Q: The target is a bacterial winged helix-turn-helix transcriptional regulator, possibly just one domain of it: MQLNLNPCPVGVTLALISDKWKIYIIHELQGGPRRPGEMRRLLKGISQKVLTENLRSMEKDGLLIRAVCGEVPPRVEYSLTELGGSLSPGLEAMFDWGSEYLQR

The starting design is a 72-residue minibinder: SEEEEDEFELEAAEVFIEIVREMIRALEDFVRRGRQREQAERLLRKFRRLLEELEELRREVIERMERRRAAQ

Predicted complex (target, then binder):
């Protein structure tokens, strides 16, 4: 799903400032830990490079953590930190408002 | 219509201002607690800047609506 931000100046501003993929990543991580391959499939249109750059940036900012699971072979998963989780309600509210706007 | 677009833009700005204020309060709590303090402070600066931009947009929309009404 690709957001159409053209008719709403506030939505365009938020997309430019917040980077739309980071909002989508947080949204998908609210359901629990996810592997990079899962996120790429869920985030239609994102390239592997852009996904990796966003995950790295968000990890540096403290919004998510990268974990190596104890499975054989080991698997990498991402999940929200306490800080990322504390911002999730606000980001979810913005996402819900934008989704309703697009359906008008 | 220009009036409908202004009313929509004002509503959007006011909703997002409220959301961003809530997020700023959450970040301020993280700064006080010291957990992830540096990361919380960086995010706090970004959201405070966003809040300033949203408040400016709100003022511009209101002024534009007032000018239109006065021109009648």
């Amino acid at each position: 799903m690709q957001l159409n931000l053209n008719p709403c100046p506030v939505g365009v501003t938020l997309a430019l400032i917040s980077d739309k993929w980071k909002i989508y990543i947080i949204h998908e991580l609210q359901g629990g830990p996810r592997r990079p391959g899962e996120m790429r499939r869920l985030l239609k249109g994102i390239s592997q490079k852009v996904l990796t750059e966003n995950l790295r940036s968000m990890e540096k900012d403290g919004l998510l953590i990268r974990a190596v699971c104890g499975e054989v072979p080991p698997r990498v998963e991402y999940s929200l930190t306490e800080l990322g989780g504390s911002l999730s309600p606000g980001l979810e509210a913005m996402f819900d408002w934008g989704s309703e706007y697009l359906q008008r | 219509s220009e009036e409908e677009e202004d009313e929509f833009e004002l509503e959007a700005a006011e909703v997002f201002i409220e959301i961003v204020r809530e997020m700023i309060r959450a970040l301020e709590d993280f700064v006080r607690r010291g957990r992830q303090r540096e990361q919380a402070e960086r995010l706090l600066r970004k959201f405070r800047r966003l809040l300033e931009e949203l408040e400016e947009l709100r003022r511009e929309v209101i002024e534009r609506m007032e000018r239109r009404r006065a021109a009648q």

How does it sit?

A: All structures and binding outcomes here are computed, not measured. The binder's first helix lays F8, A12, V15, F16, I19, M23, L27 and F30 along a largely nonpolar stretch of the target, from Y101 and W97 to L87 and L83. Binder R33 and the loop's R35 form salt bridges with target E82. Loop residue Q36 and the second helix's Q39, R42, L43 and K46 engage the region around target K60 to L63. This design is the initial template, the running best on which each variant is built.

Q: What do F8M, A13M and F16V do in the first helix?

A: Predicted affinity is lower. Binder F16 touches target V10, M94 and W97, while the smaller valine keeps only W97. Methionine at 8 trades target W97 and Y101 for R104, and position 13 has no steady contact either way. Losing two aromatic rings probably thins the packing, though their effects cannot be separated.

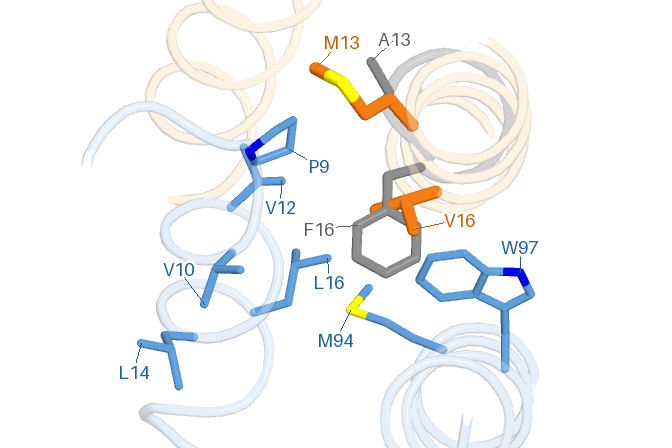
F16V and A13M near target V10, M94 and W97, with old side chains gray, new ones orange and target residues blue. These views use one predicted model apiece and draw its polar contacts as dashes; the description keeps to bonds found in a majority of the models.

Q: What about A12Q, Q36N, Q39Y and F47T?

A: Computed binding goes down sharply, and the binder cannot be placed reliably, so any explanation rests on the template's contacts. There, Q36 and Q39 hydrogen-bond to the target backbone at G62, L83 and K60. Asparagine may be too short for that job and tyrosine too bulky. The other swaps add polarity beside target W97 and L87.

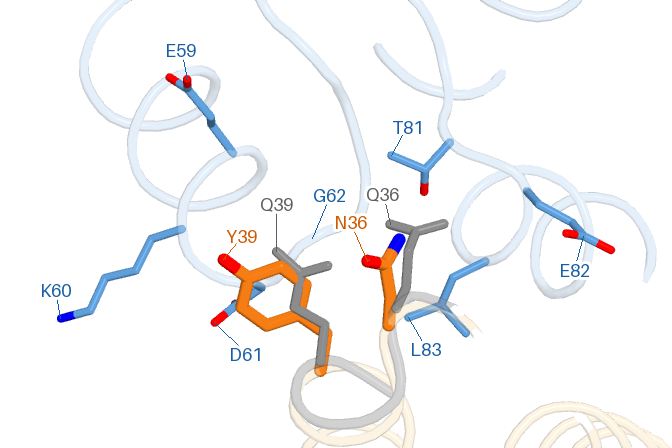
Q39Y and Q36N beside target K60, G62 and L83.

Q: How do M23S, Q39E and L54A fare?

A: Predicted affinity falls steeply, with no dependable pose. Serine is unlikely to fill the space M23 occupies against target L87, G90 and L91, and glutamate at 39 would bring a negative charge near target D61. Binder L54 has no steady target contact to lose.

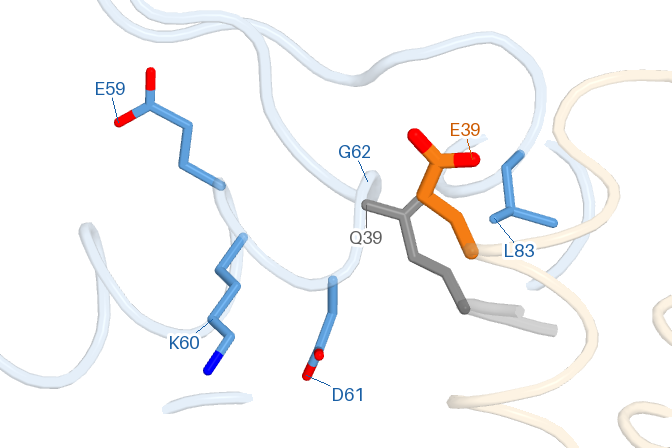
Q39E near target K60, D61 and G62.

Q: And R42E, L43P and L50A in the second helix?

A: The set is predicted to be strongly deleterious, and the complex is uncertain. Proline could disrupt the helix where L43 meets target L63 and L83. Glutamate cannot donate the hydrogen bond that R42 gives to the target's K60 backbone. Binder L50 only grazes target I17.

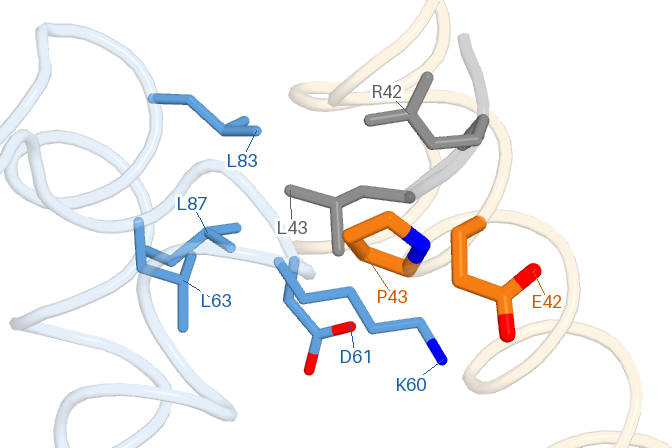
L43P and R42E by target K60, L63 and L83.

Q: What follows from V15L, F16P, R35H and A40R?

A: Predicted affinity is much lower, and no trustworthy arrangement emerges. Proline at 16 removes a ring and may kink the helix where binder residues 15 and 16 meet target W97. Histidine is a poor substitute for R35's charge at target E82, and arginine could crowd the spot where A40 brushes target L83.

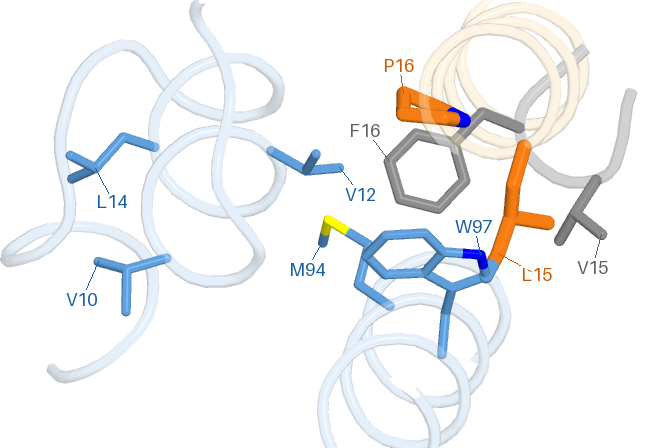
F16P and V15L near target V10, M94 and W97.

Q: Suppose the swaps are F16W, I19V and L27F.

A: Computed binding drops a long way, leaving the pose in doubt. All three stay hydrophobic, which suggests that shape matters too. Tryptophan may overfill the site by target M94 and W97, valine shortens the reach toward target G90 and A93, and phenylalanine adds bulk at target L87.

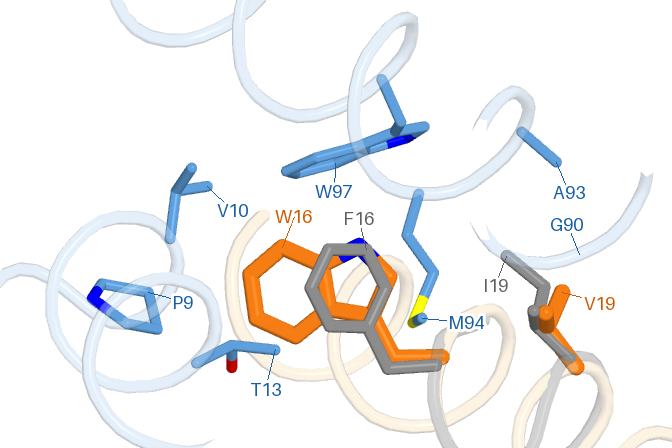
F16W and I19V along target G90, A93, M94 and W97.

Q: What happens with A12I, F16D and L50V?

A: Predicted affinity falls heavily, without a credible binding mode. Aspartate is the chemical suspect, since it would put a charge where F16 lies against the target's nonpolar V10, M94 and W97. Isoleucine at 12, also facing target W97, and valine at the peripheral position 50 cannot be judged separately.

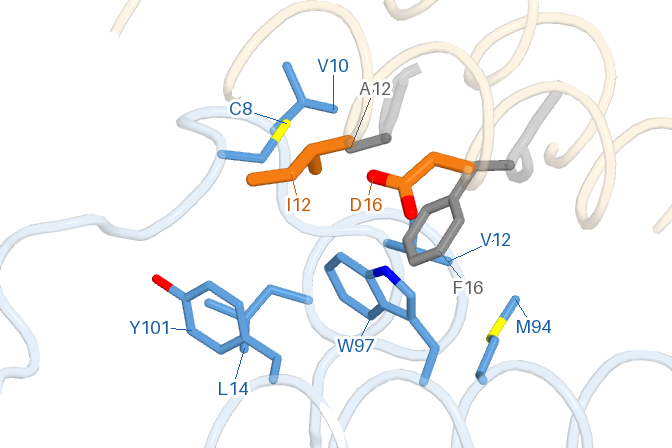
F16D and A12I beside target V10, M94 and W97.

Q: Where do M23V, L27M and R35K lead?

A: Computed binding goes down. Binder M23 rests on target L87, G90 and L91, whereas valine only skims the first two. Methionine at 27 keeps target L87 and adds L83, and lysine at 35 preserves the salt bridge to target E82. The shorter reach at 23 is the likeliest cost.

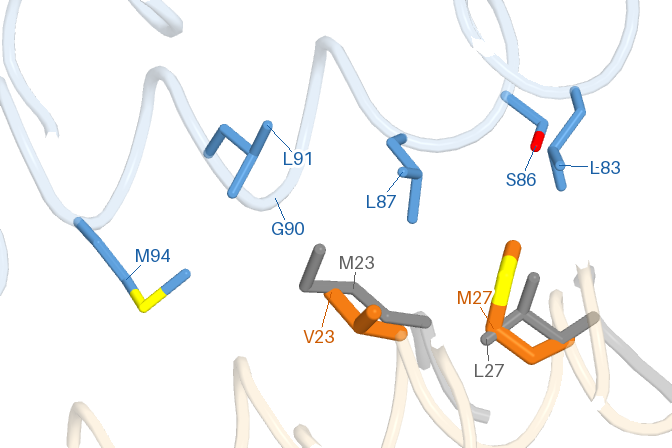
M23V and L27M facing target L83, L87, G90 and L91.

Q: How about A12D, A26M and Q36P?

A: These are predicted to be highly deleterious, and the binder's placement is unreliable. Aspartate would press a charge against target W97, while proline lacks the amide side chain with which Q36 can bond to the target backbone. Binder A26 hardly meets target S86, so methionine's role there is unclear.

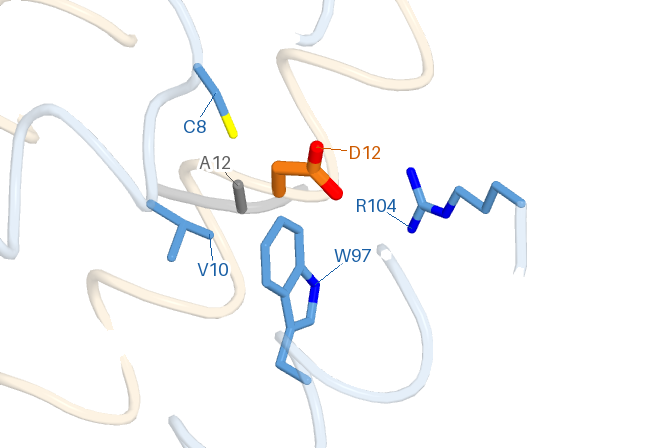
A12D near target V10 and W97.

Q: What comes of E9F, A12M and A26I?

A: Predicted affinity rises, and this variant becomes the template. Position 9 exchanges a glutamate on target P9 for a ring on target C8. Methionine at 12 offers target W97 a longer side chain, and isoleucine at 26 reaches target L87, where alanine only grazed S86. The added nonpolar surface plausibly outweighs the loss of binder Q39's hydrogen bond to target K60, but no single swap can take the credit.

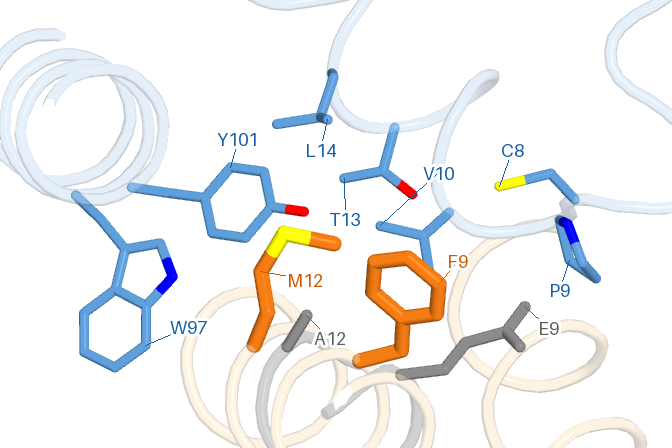
A12M and E9F near target C8, P9 and W97.

Q: On that template, what do F16L, L27F, Q36E and L57Y do?

A: Predicted affinity is far lower, and the pose is unresolved. Leucine may not match F16's coverage of target T13, M94 and W97, and glutamate cannot donate Q36's hydrogen bonding to the target backbone. Larger rings might also crowd target L87 from position 27, and target P9 and V10 from 57.

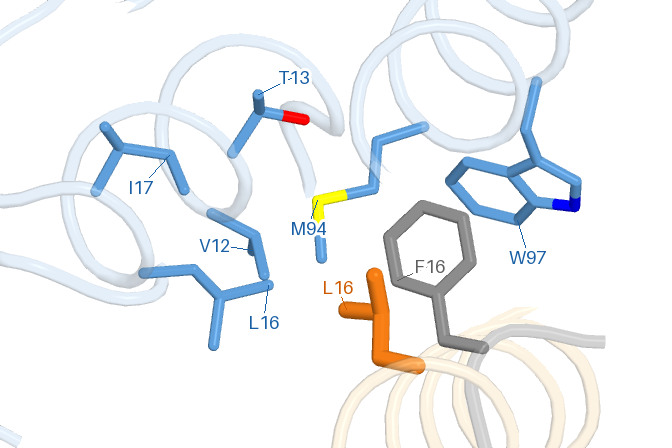
F16L among target T13, M94 and W97.

Q: And E11R, M12I, R42K and L54Y?

A: Together they are predicted to be neutral, so the template stays. Isoleucine at 12 keeps contact with target W97, suggesting that it was not the main problem alongside F16D. Arginine at 11 loosens contact with that same tryptophan. Lysine at 42, like the arginine it replaces, only brushes the target near K60, and tyrosine at 54 just skims target C8, V12 and M94.

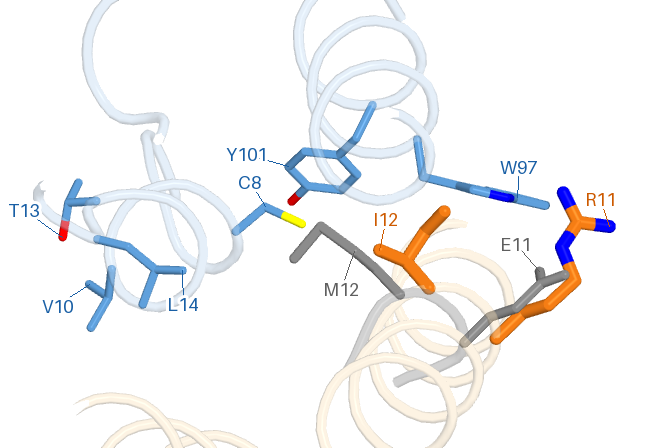
M12I and E11R near target W97 and Y101.

Q: What is the effect of V15A, M23L and R35K?

A: Computed binding is about unchanged, and the swaps are not kept. Alanine at 15 sits against target W97, and lysine again pairs with target E82. Leucine at 23 gives up target G90 and L91 but holds L87, which valine barely reached. That firmer contact may be enough.

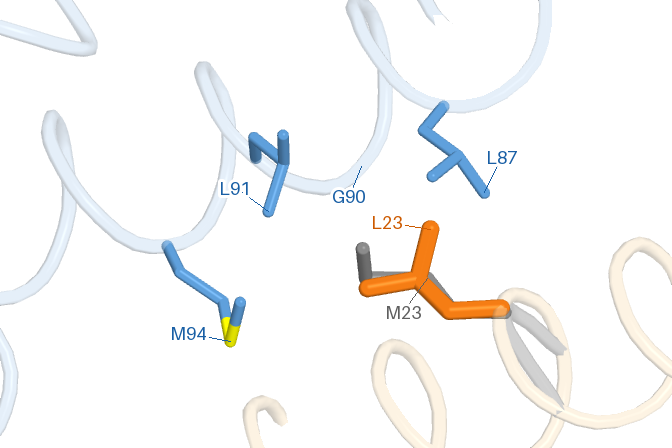
M23L beside target L87, G90 and L91.

Q: What about F9H, Q36H and Q39K?

A: Predicted affinity falls. Histidine at 9 loses target C8 and only grazes Y101. Histidine at 36 still lies on target L83 but lacks glutamine's backbone hydrogen bonding. Lysine at 39 restores a bond to the target's K60 backbone, apparently too little to compensate.

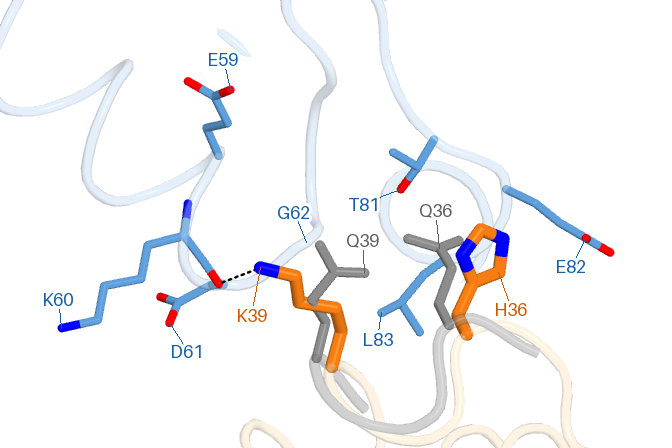
Q39K and Q36H near target K60, G62 and L83.

Q: How do F9E, M12L, I26F and F30E turn out?

A: Computed binding goes down greatly, with no well-defined complex. Glutamate at 9 merely restores the starting residue, so F30E is more suspect: it replaces a ring on target E82, L83 and S86 with a charge that E82 could repel. The other swaps reshape contacts with target W97 and L87, to unknown effect.

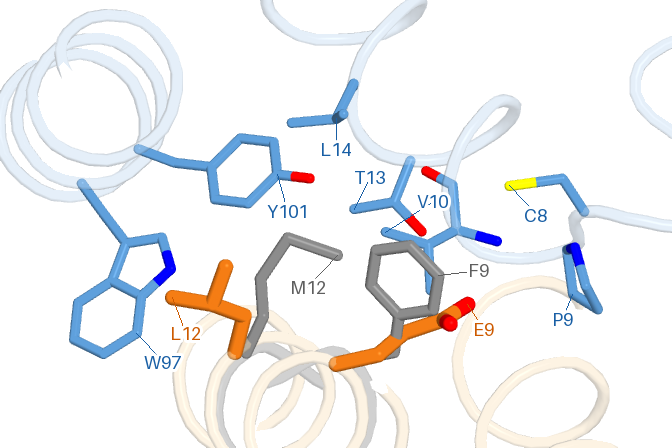
M12L and F9E near target C8 and W97, with the variant overlaid on the template's pose.

Q: What do M12F, K46E, E53Y and L57Q bring?

A: Predicted affinity is higher, making this the template. The pose shifts. Where M12 touched only target W97, phenylalanine fits among L5, W97, G98 and Y101, with a backbone hydrogen bond to W97. Tyrosine at 53 lies on target P7 and bonds to the N4 backbone, where glutamate only brushed V12.

Position 46 trades its salt bridge with target D61 for contact with V10 and V12, and 57 lets go of target P9 and V10. Binder F47 now meets target T13 and M94. The two added rings may drive the gain, although all four swaps and the shift come together.

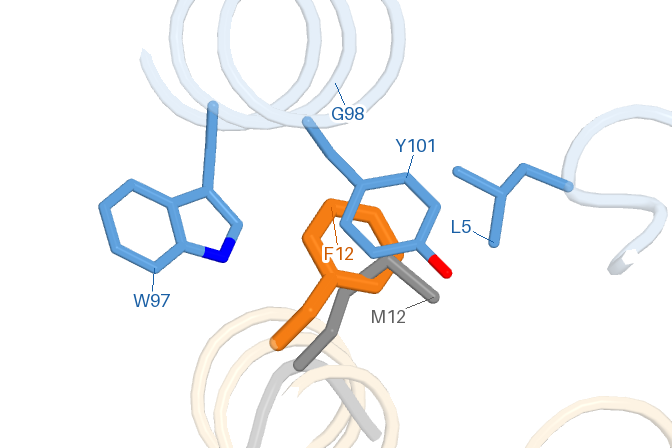
M12F among target L5, W97, G98 and Y101, with the two binders superimposed.

Q: From there, what do F12Y, F30V and F47N do?

A: Predicted affinity falls drastically, and the model gives no reliable placement. Tyrosine's hydroxyl may not fit F12's site by target W97 and G98. Valine and asparagine also remove the rings that cover target L83 and S86 from position 30, and target T13 and M94 from 47.

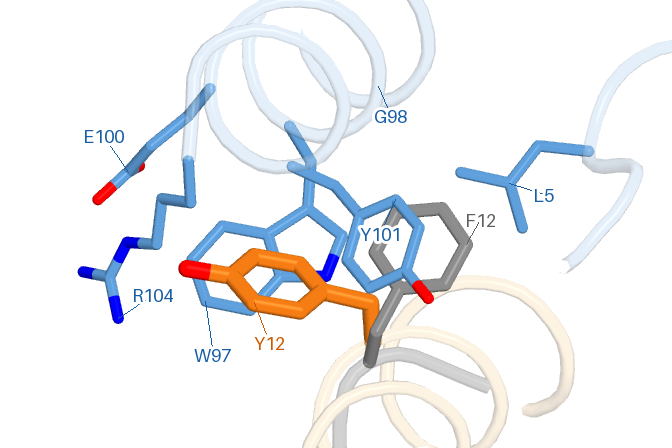
F12Y near target L5, W97, G98 and Y101, with the variant overlaid on the template's pose.

Q: And F8Y, L43E and Y53F?

A: The combination is predicted to be severely deleterious, with an uncertain pose. Binder L43 makes only light contacts, but glutamate would put a charge near target D61 and several leucines. Phenylalanine at 53 lacks the hydroxyl that probably bonds to the target's N4 backbone, while tyrosine at 8 adds one beside target Y101 and R104. Any of these could contribute.

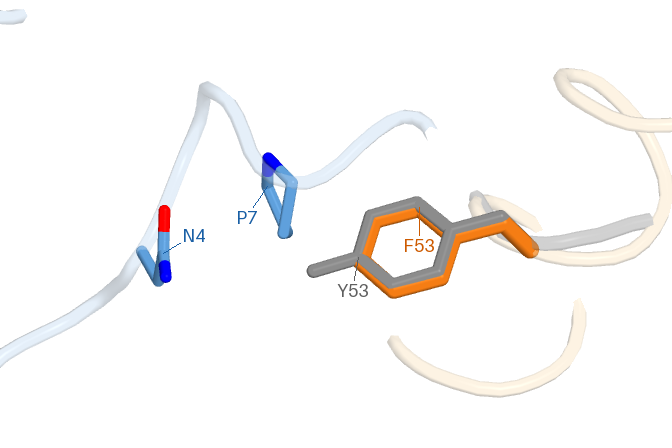
Y53F by target N4 and P7, with the variant overlaid on the template's pose.

Q: Which design comes out best overall?

A: The one carrying E9F, A12F, A26I, K46E, E53Y and L57Q. Its predicted affinity is much higher than the starting design's, and its interface is modelled with confidence.

Its sequence is: SEEEEDEFFLEFAEVFIEIVREMIRILEDFVRRGRQREQAERLLREFRRLLEYLEEQRREVIERMERRRAAQ

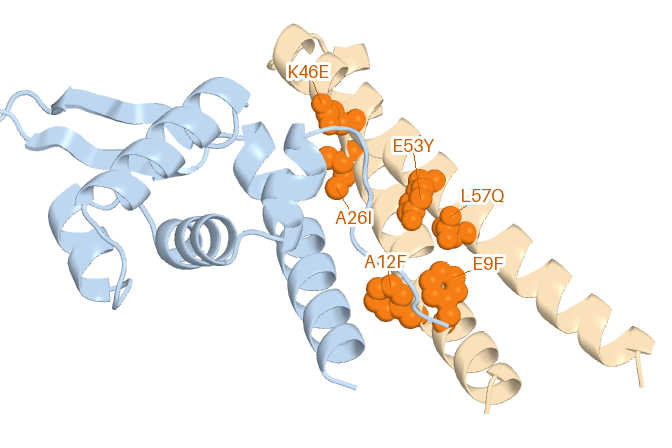
The whole final complex, with the target pale blue, the binder pale orange and side chains that differ from the start as orange spheres.

Q: What does this target want from a binder?

A: The predictions favor a continuous hydrophobic face on the first helix. Binder F8, F9, F12 and F16 cover target L3, L5, M94, W97 and Y101. Binder I19, M23, I26 and L27 continue along target A93, G90 and L87, with leucine tolerated at 23, and F30 covers target L83. On the second helix, the favored design has F47 against target T13 and M94, and Y53 at target N4 and P7.

At the polar edge, the predictions favor positive charges at binder 33 and 35 for target E82, with either arginine or lysine at 35. They also favor Q36 for the target backbone, and the best design keeps R42 beside target K60 and D61.

They disfavor prolines at the interface, acidic residues at 12, 16, 30 or 43, short side chains at 23, and every replacement tried for F16 or Q36. Since the swaps always come in groups, each preference for a single position remains an inference.